User: The target is a DUF4065 domain-containing protein from Candidatus Methanomethylicales, with this sequence: MSLLKSALLPSFISFLERHGLIRREDLMREDERGFLSRLKLQKLVFLARYFGLDMGYSFSLYIHGPYSPDLARDYYSLAAAPPAEGPVNLPGAFRREEFLSFVSAPGRDEEWLEAAATAADLAEVWSLEGEGSVRELTEHLKKMKPHVARHAEGAVRETLKIVGAGARAK

The starting minibinder is: MSKEELESQLIIDIGWDPYKIYSEEEFKEIVEKIIKKLKENGIDEEEIEEQINWMYTTHEINKSR

Modelled complex:
């Protein structure tokens, strides 16, 4: 097994696969489906931090939302070498059902997740919280990321609930 | 690694901070660095234009906050 920054990543990927959020074989694809699949994984790892699972990856805001190069290195490694065992226990602090409810609700595709992750990052940096900030953050997100504009208000509204409720784990 | 992932890593390496209010001179300089770096690494012109447009939009938003 290659040396991973987070030993929890294989278990998290298995968790996501079990719930239909990703397919491991897509992570290695060289086409658009592969790219979108890897973007989705980036957003899911980022968002899990707000639900008690912080695997230690460093994220920077990029045109497609928060992105972590060290996470990219790790998931390419894992996609090429299947996990040796089934899922290891994810930490008890991880609020799995709340996470799944947030990321799996109907209509929450890859672009919704990008909008939500970007909103979470901006909300933290700009110290925005609560319903009173929905309009301001939505307007900024639409300007910054027109490709996710159709999702902006909904994603902002839901994200401000998780950011204001306790901030990300770090 | 896809070209999009390479692009993001190159931008992160240069250190453009999407939350920082740059002076117009500083912003112009970092845009020029990014264009040069992306071209040197084979990122096509369309992708470079999308990145630069996003940087300008972000810069204007940051100045208006």
């Amino acid at each position: 097994m290659s040396l991973l920054k987070s030993a929890l990543l294989p278990s998290f990927i298995s968790f996501l696969e079990r719930h239909g959020l990703i397919r491991r074989e897509d992570l290695m694809r060289e086409d658009e489906r592969g790219f979108l699949s890897r973007l989705k994984l980036q957003k899911l790892v980022f968002l899990a931090r707000y639900f008690g699972l912080d695997m230690g990856y460093s994220f920077s805001l990029y045109i497609h939302g928060p992105y972590s190069p060290d996470l990219a290195r790790d998931y390419y490694s894992l996609a090429a070498a299947p996990p040796a065992e089934g899922p290891v226990n994810l930490p008890g602090a991880f609020r799995r059902e709340e996470f799944l409810s947030f990321v799996s609700a109907p209509g929450r595709d890859e672009e919704w997740l990008e909008a939500a992750a970007t909103a979470a990052d901006l909300a933290e940096v700009w110290s925005l919280e609560g319903e009173g900030s929905v309009r301001e953050l939505t307007e900024h997100l639409k300007k910054m990321k027109p490709h996710v504009a159709r999702h902006a208000e909904g994603a902002v509204r839901e994200t401000l609930k998780i950011v204001g409720a306790g901030a990300r784990a770090k | 690694m896809s070209k999009e992932e390479l692009e993001s890593q190159l931008i992160i390496d240069i250190g453009w901070d999407p939350y920082k209010i740059y002076s117009e001179e500083e912003f112009k300089e970092i845009v020029e660095k990014i264009i040069k770096k992306l071209k040197e690494n084979g990122i096509d012109e369309e992708e470079i234009e999308e990145q630069i447009n996003w940087m300008y939009t972000t810069h204007e938003i940051n100045k208006s906050r």

Where do they meet?

Reply: All structures and outcomes here come from a structural model: plausible predictions, unchecked by experiment. The binder's first helix lies along target Phe35, Arg38, Tyr62, Tyr67, Pro69 and Tyr76. The following loop reaches target Leu61 and Asp121, while the third helix and tail cover target Leu61 to Ile63, Trp126, His140, Lys143 and Met144.

User: The first step is p.Gln51Asn with p.Trp54Phe. Gln51 grazes target Tyr62 and Ile63; Trp54 rests against target Leu61, Tyr62 and Ile63 and hydrogen-bonds to the Met144 backbone. What happens?

Reply: The modelled interaction gets much stronger, and this becomes the working design. Phe54 gives up the hydrogen bond but contacts all those residues, while Asn51 only brushes Ile63. A smaller, nonpolar ring may fit this hydrophobic patch better, though neither change is tested alone.

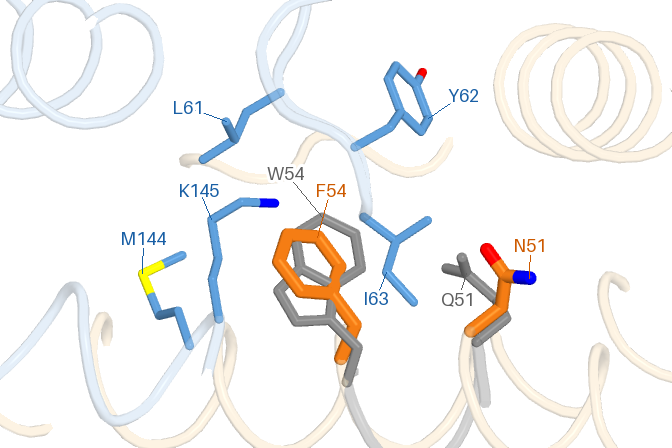
Changes p.Trp54Phe and p.Gln51Asn near target Leu61, Tyr62, Ile63 and Met144, with old side chains gray, new ones orange and target residues blue. Only one of the repeated predictions is pictured each time, with dashes for its possible hydrogen bonds; only those that persist from model to model count as bonds in the text.

User: What about p.Pro18Ser with p.Thr57Ile? Pro18 touches target Leu61, and Thr57 meets target Lys143 and Met144.

Reply: The pair is inferior by the score and is dropped. Both positions keep their partners, and Ser18 adds a hydrogen bond to the Leu61 backbone. Losing proline's rigidity and nonpolar surface might outweigh that bond.

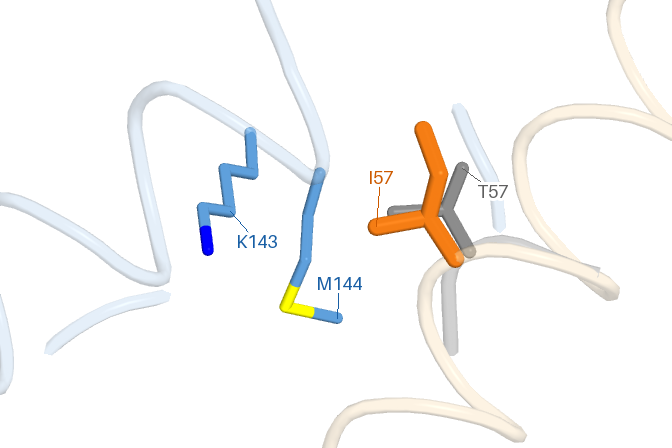
Change p.Thr57Ile beside target Lys143 and Met144.

User: Suppose p.Thr57Ile comes with p.Gln9Glu instead, where Gln9 lies against target Pro69?

Reply: Predicted binding gets stronger, so both join the working design. Glu9 keeps Pro69 and adds contact and a hydrogen bond with target Tyr67. Ile57 plausibly suits Met144 and the hydrocarbon stem of Lys143. This also suggests that Ser18 is the previous step's liability.

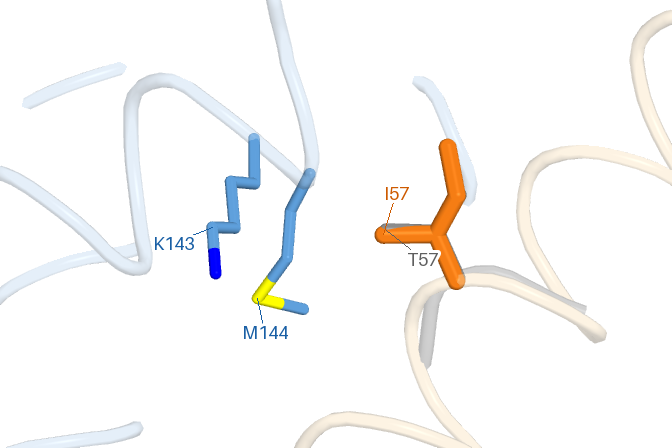
Change p.Thr57Ile with target Lys143 and Met144.

User: And p.Pro18Leu with p.Phe54Tyr? Both old residues touch target Leu61, and Phe54 also meets Tyr62, Ile63 and Met144.

Reply: This is far inferior by the score, and the model cannot place the binder reliably. Tyrosine may bury a hydroxyl without a partner, or leucine may disturb the loop.

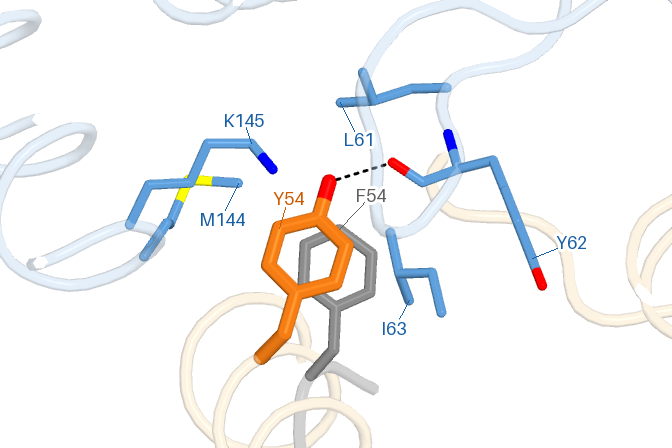
Change p.Phe54Tyr among target Leu61, Tyr62, Ile63 and Met144.

User: Next come p.Glu4Arg, p.Glu5Lys, p.Phe54Trp and p.Arg65Gln. Glu4 touches target Phe35 and bonds through its backbone to Tyr62. Glu5 forms a salt bridge with target Arg38 and hydrogen bonds with Tyr75 and Tyr76. Phe54 fills its patch, and Arg65 lies against target Trp126 while pairing with Glu136.

Reply: The modelled interaction gets much weaker, with no dependable binding position. Removing the salt bridges and putting Lys5 near Arg38 are likely costs. Trp54 alone is an unlikely explanation, since the starting design docks with it.

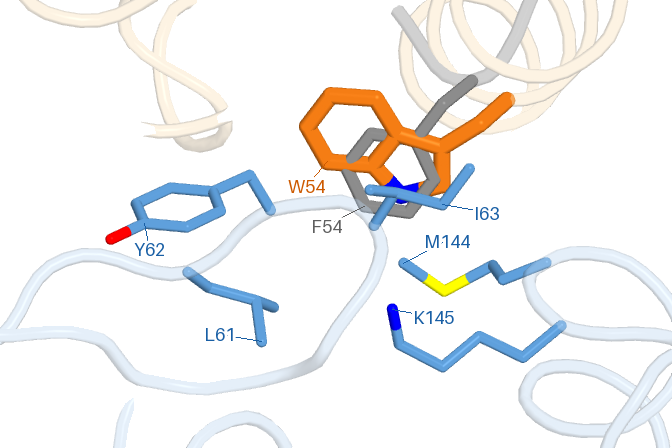
Change p.Phe54Trp among target Leu61, Tyr62, Ile63 and Met144.

User: How do p.Met1Gln and p.Glu4Lys fare? Met1 skims target Tyr76, and Glu4 sits by target Phe35 and Tyr62.

Reply: The score is about level, so the working design stays. Gln1 settles against Tyr76, and Lys4 keeps Phe35, reaches target His64 and pairs with target Glu32. The hydrogen bonds from binder positions 4 and 8 to Tyr62 disappear, perhaps cancelling those gains.

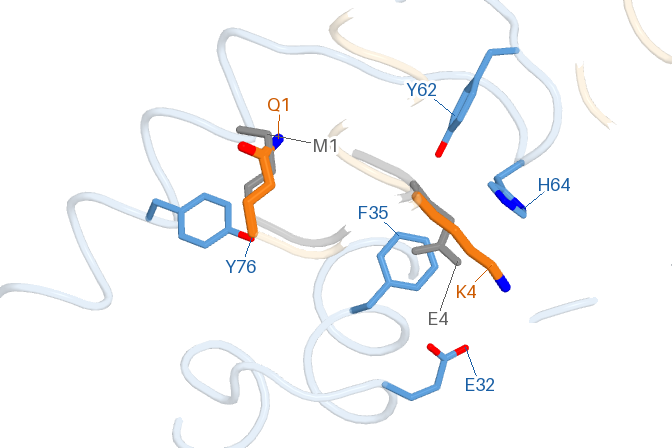
Changes p.Glu4Lys and p.Met1Gln near target Glu32, Phe35, His64 and Tyr76.

User: Consider p.Glu4Met, p.Glu50Val, p.Thr58Leu and p.Arg65Ile. Glu4 and Arg65 have the partners already described, Glu50 grazes target Ile63, and Thr58 touches target Met144.

Reply: Predicted binding becomes much weaker. Met4 shifts to target Leu39 and His64, Val50 meets Ile63, and Leu58 adds target Trp126. Ile65 keeps Trp126 but cannot pair with Glu136. The added nonpolar contact apparently fails to repay the lost polar bonds.

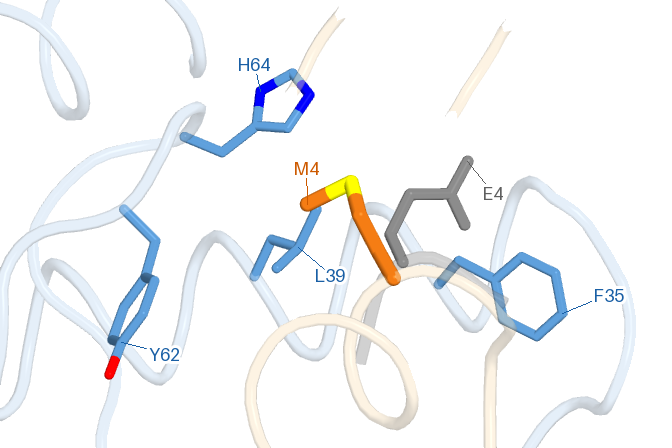
Change p.Glu4Met near target Phe35, Leu39, Tyr62 and His64.

User: What of p.Glu4Ile, p.Glu5Lys, p.Glu7Leu and p.Arg65Tyr? Glu7 has no steady partner; the others engage target Phe35, Arg38 and Glu136, respectively.

Reply: By the score it is far inferior, and the binder's placement is uncertain. Again both salt bridges lose their binder partners and Lys5 could repel Arg38, although the causes cannot be separated.

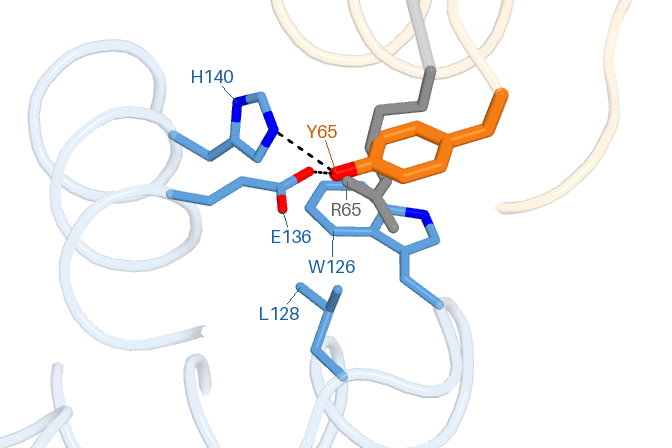
Change p.Arg65Tyr near target Trp126, Glu136 and His140.

User: Then p.Ser2Thr, p.Glu7Arg, p.Ser8Glu and p.Arg65Lys? Ser2 touches target Phe35, Glu7 is free, Ser8 nestles against target Tyr62 and Tyr67 with a hydrogen bond to Tyr62, and Arg65 meets target Trp126 and Glu136.

Reply: The modelled interaction weakens sharply. Thr2 and Lys65 preserve their contacts, and Arg7 merely brushes target His64. Glu8 stays between the tyrosines without the hydrogen bond, so a charge in that snug space is my main suspect.

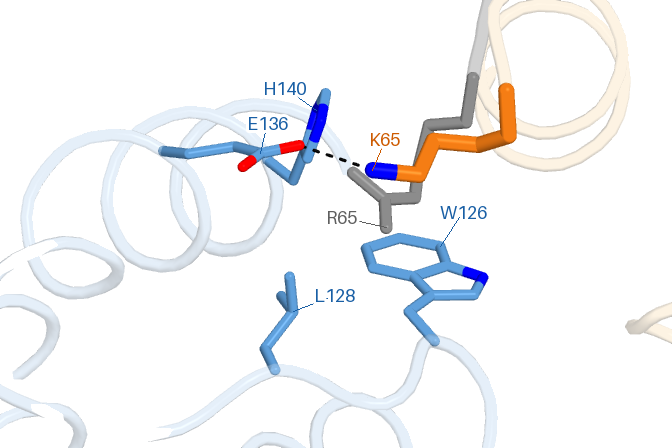
Change p.Arg65Lys near target Trp126, Glu136 and His140.

User: How about p.Glu9Ser and p.Ile57Ala? Glu9 engages target Tyr67 and Pro69, and Ile57 covers target Lys143 and Met144.

Reply: They are inferior by the score. Ser9 loses Tyr67 and hardly reaches Pro69, while Ala57 only skims its partners. Both are probably too short.

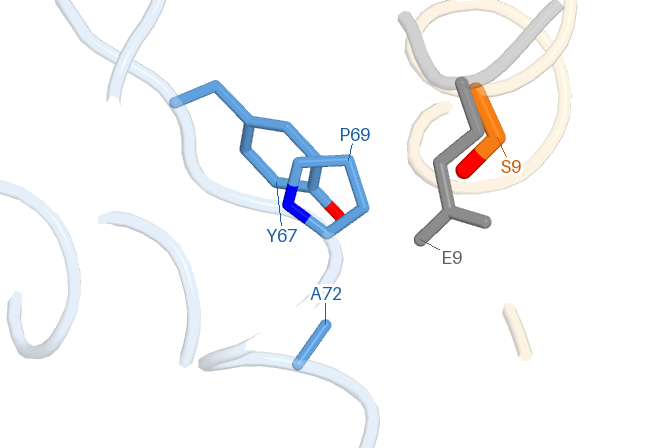
Change p.Glu9Ser near target Tyr67, Pro69 and Ala72.

User: And p.Ser8Asp with p.Ile57Phe, replacing the serine at target Tyr62 and Tyr67 and the isoleucine at target Lys143 and Met144?

Reply: Predicted binding gets much weaker. Both retain their neighbours, but Asp8 lacks the hydrogen bond to Tyr62. As with Glu8, shielding a carboxylate from water may be costly; the bulk of Phe57 could also contribute.

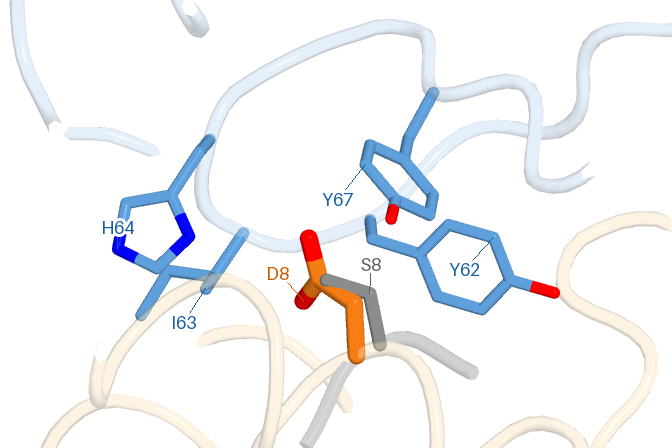
Change p.Ser8Asp near target Tyr62, His64 and Tyr67.

User: Now take p.Glu4Arg, p.Glu9Pro, p.Phe54Tyr and p.Ile57Leu. The old residues contact target Phe35, Tyr67, Leu61 and Met144, respectively, among others.

Reply: The result is far inferior by the score, and no trustworthy complex emerges. Proline probably disrupts the first helix, since its backbone cannot donate a hydrogen bond. Tyr54 again accompanies a large loss.

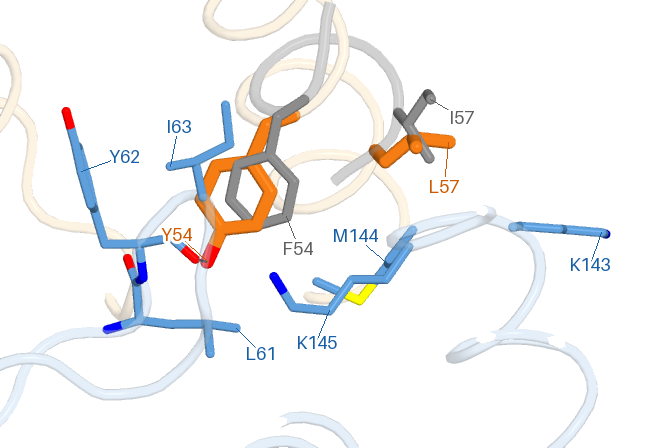
Changes p.Phe54Tyr and p.Ile57Leu near target Leu61, Tyr62, Lys143 and Met144.

User: What do p.Glu9Asp and p.Ile12Val do? Glu9 touches target Tyr67 and Pro69, and Ile12 is near target Ser60 and Pro69.

Reply: The modelled interaction gets weaker. Asp9 still hydrogen-bonds to Tyr67 but no longer lies against it, and Val12 touches only Pro69. Each is a carbon shorter and less helix-friendly, which may explain the loss.

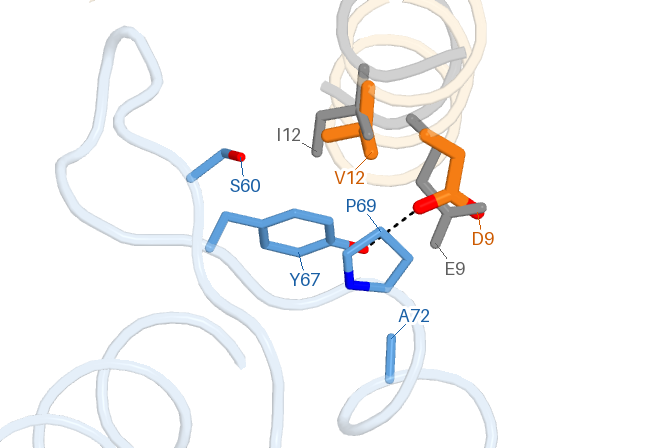
Changes p.Glu9Asp and p.Ile12Val near target Ser60, Tyr67 and Pro69.

User: What about p.Ser8Ala, p.Ile12Lys, p.Glu50Arg and p.Thr58Leu? Ser8 bonds to target Tyr62, Ile12 adjoins target Pro69, Glu50 grazes target Ile63, and Thr58 touches target Met144.

Reply: This set is superior by the score and enters the working design. Ala8 fits against Tyr62 and Tyr67 without a hydrogen bond, Lys12 keeps Pro69, and Arg50 remains marginal. Leu58 spans Met144 and target Trp126. Better nonpolar packing is plausible, but the credit is shared, and Leu58 also appears in an earlier losing set.

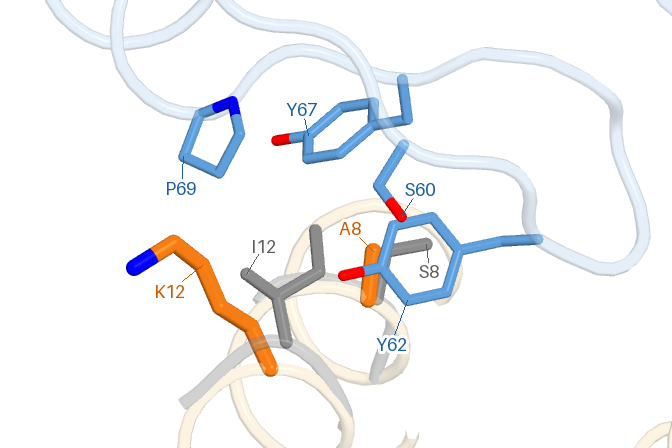
Changes p.Ser8Ala and p.Ile12Lys near target Ser60, Tyr62, Tyr67 and Pro69.

User: And p.Glu7Ala with p.Asp13Glu? Glu7 now brushes target Ile63, while Asp13 has no regular partner.

Reply: Predicted binding is essentially unchanged, and neither is kept. Neither new residue holds a lasting contact, so these positions probably matter little.

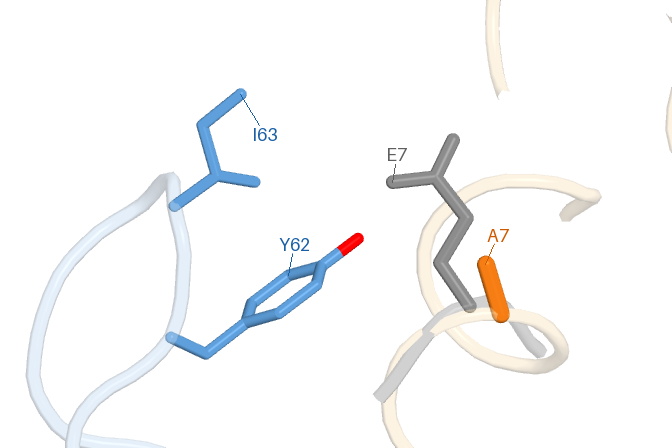
Change p.Glu7Ala near target Tyr62 and Ile63.

User: Suppose we take p.Met1Phe, p.Phe54Gly, p.Ile57Leu and p.Leu58Tyr. Met1 skims target Tyr76; the other three surround target Met144, with Phe54 also reaching Leu61 to Ile63 and Lys145.

Reply: The modelled interaction gets far weaker, leaving no credible docking position. Glycine removes the central ring and tends to loosen helices, making it the likeliest cause.

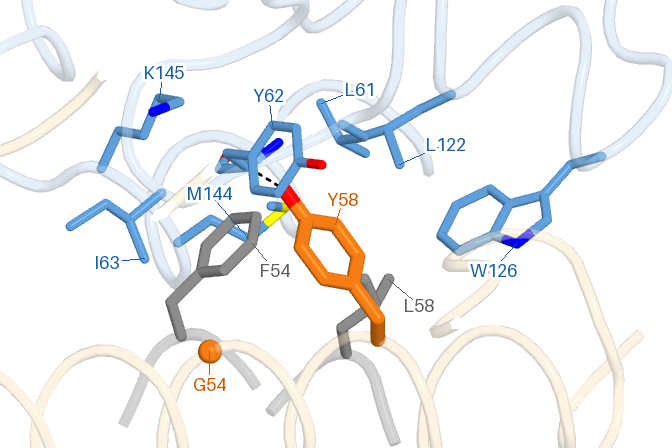
Changes p.Leu58Tyr and p.Phe54Gly near target Leu61, Tyr62, Trp126 and Met144.

User: How do p.Ile11Tyr and p.Pro18Val compare? Ile11 lies against target Tyr62, and Pro18 against target Leu61.

Reply: They score about the same, so the working design stands. Both keep their partners, while target Arg38 switches its salt bridge from binder Glu5 to Glu4. Proline thus seems dispensable at position 18, with a compact nonpolar residue sufficient.

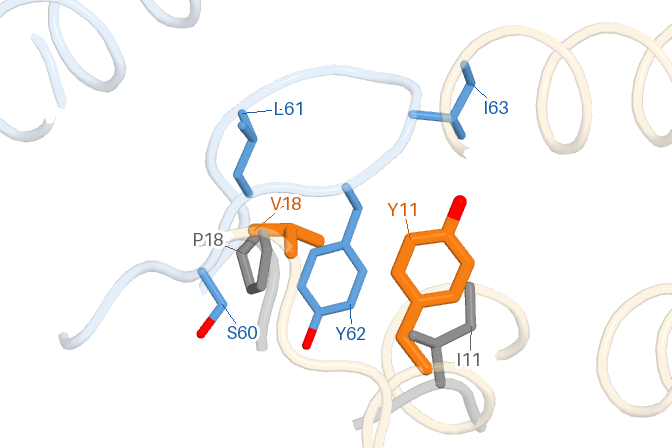
Changes p.Ile11Tyr and p.Pro18Val near target Leu61 and Tyr62.

User: And p.Ala8Trp with p.Asn62Leu? Ala8 sits against target Tyr62 and Tyr67, and binder Asn62 grazes target Trp126.

Reply: The pair is inferior by the score. Leu62 meets Trp126 and Trp8 extends to target Pro69, but binder Glu9 and Lys12 lose Pro69, and Ile11 loses Tyr62. The large ring probably props the helix away.

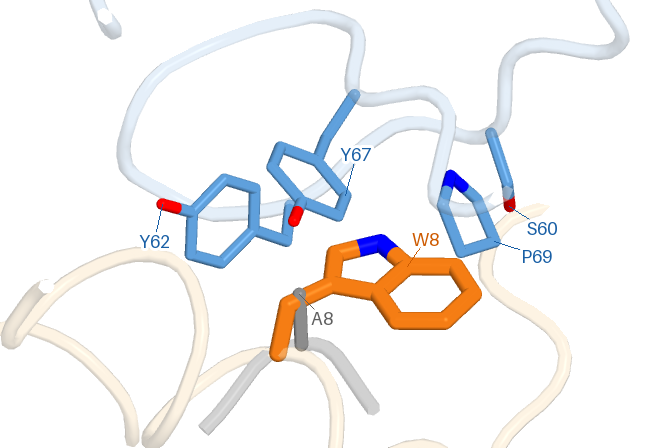
Change p.Ala8Trp near target Tyr62, Tyr67 and Pro69.

User: Which design is best overall?

Reply: The working design carrying p.Ser8Ala, p.Gln9Glu, p.Ile12Lys, p.Glu50Arg, p.Gln51Asn, p.Trp54Phe, p.Thr57Ile and p.Thr58Leu. Its interface is confidently predicted, and its modelled interaction is much stronger than at the start.

Its sequence is: MSKEELEAELIKDIGWDPYKIYSEEEFKEIVEKIIKKLKENGIDEEEIERNINFMYILHEINKSR

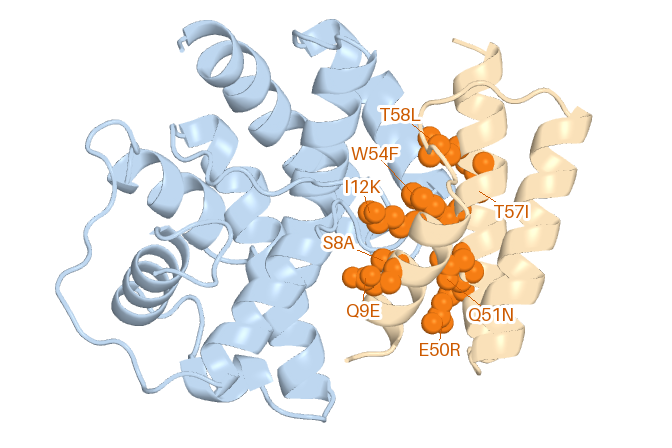
The whole final complex, with the target pale blue, the binder pale orange and side chains that differ from the start as orange spheres.

User: What does this target want from a binder?

Reply: The predictions favor a nonpolar core: Phe54 against target Leu61, Tyr62, Ile63 and Met144, with Ile57, Leu58 and Ile61 covering the region of target Trp126, Lys143 and Met144. In the first helix they favor a small, uncharged residue at 8 and longer side chains at 9 and 12, beside target Pro69. Position 18 suits proline or valine against target Leu61, next to binder Tyr19, which bonds to target Asp121. At the ends, they favor an acid facing target Arg38, as Glu5 does, and Arg65 pairing with target Glu136.

They disfavor acids or tryptophan at 8, shorter residues or proline at 9, lysine at 5, tyrosine or glycine at 54, and uncharged residues at 65. Since every step combines changes, these preferences for single positions remain inferences.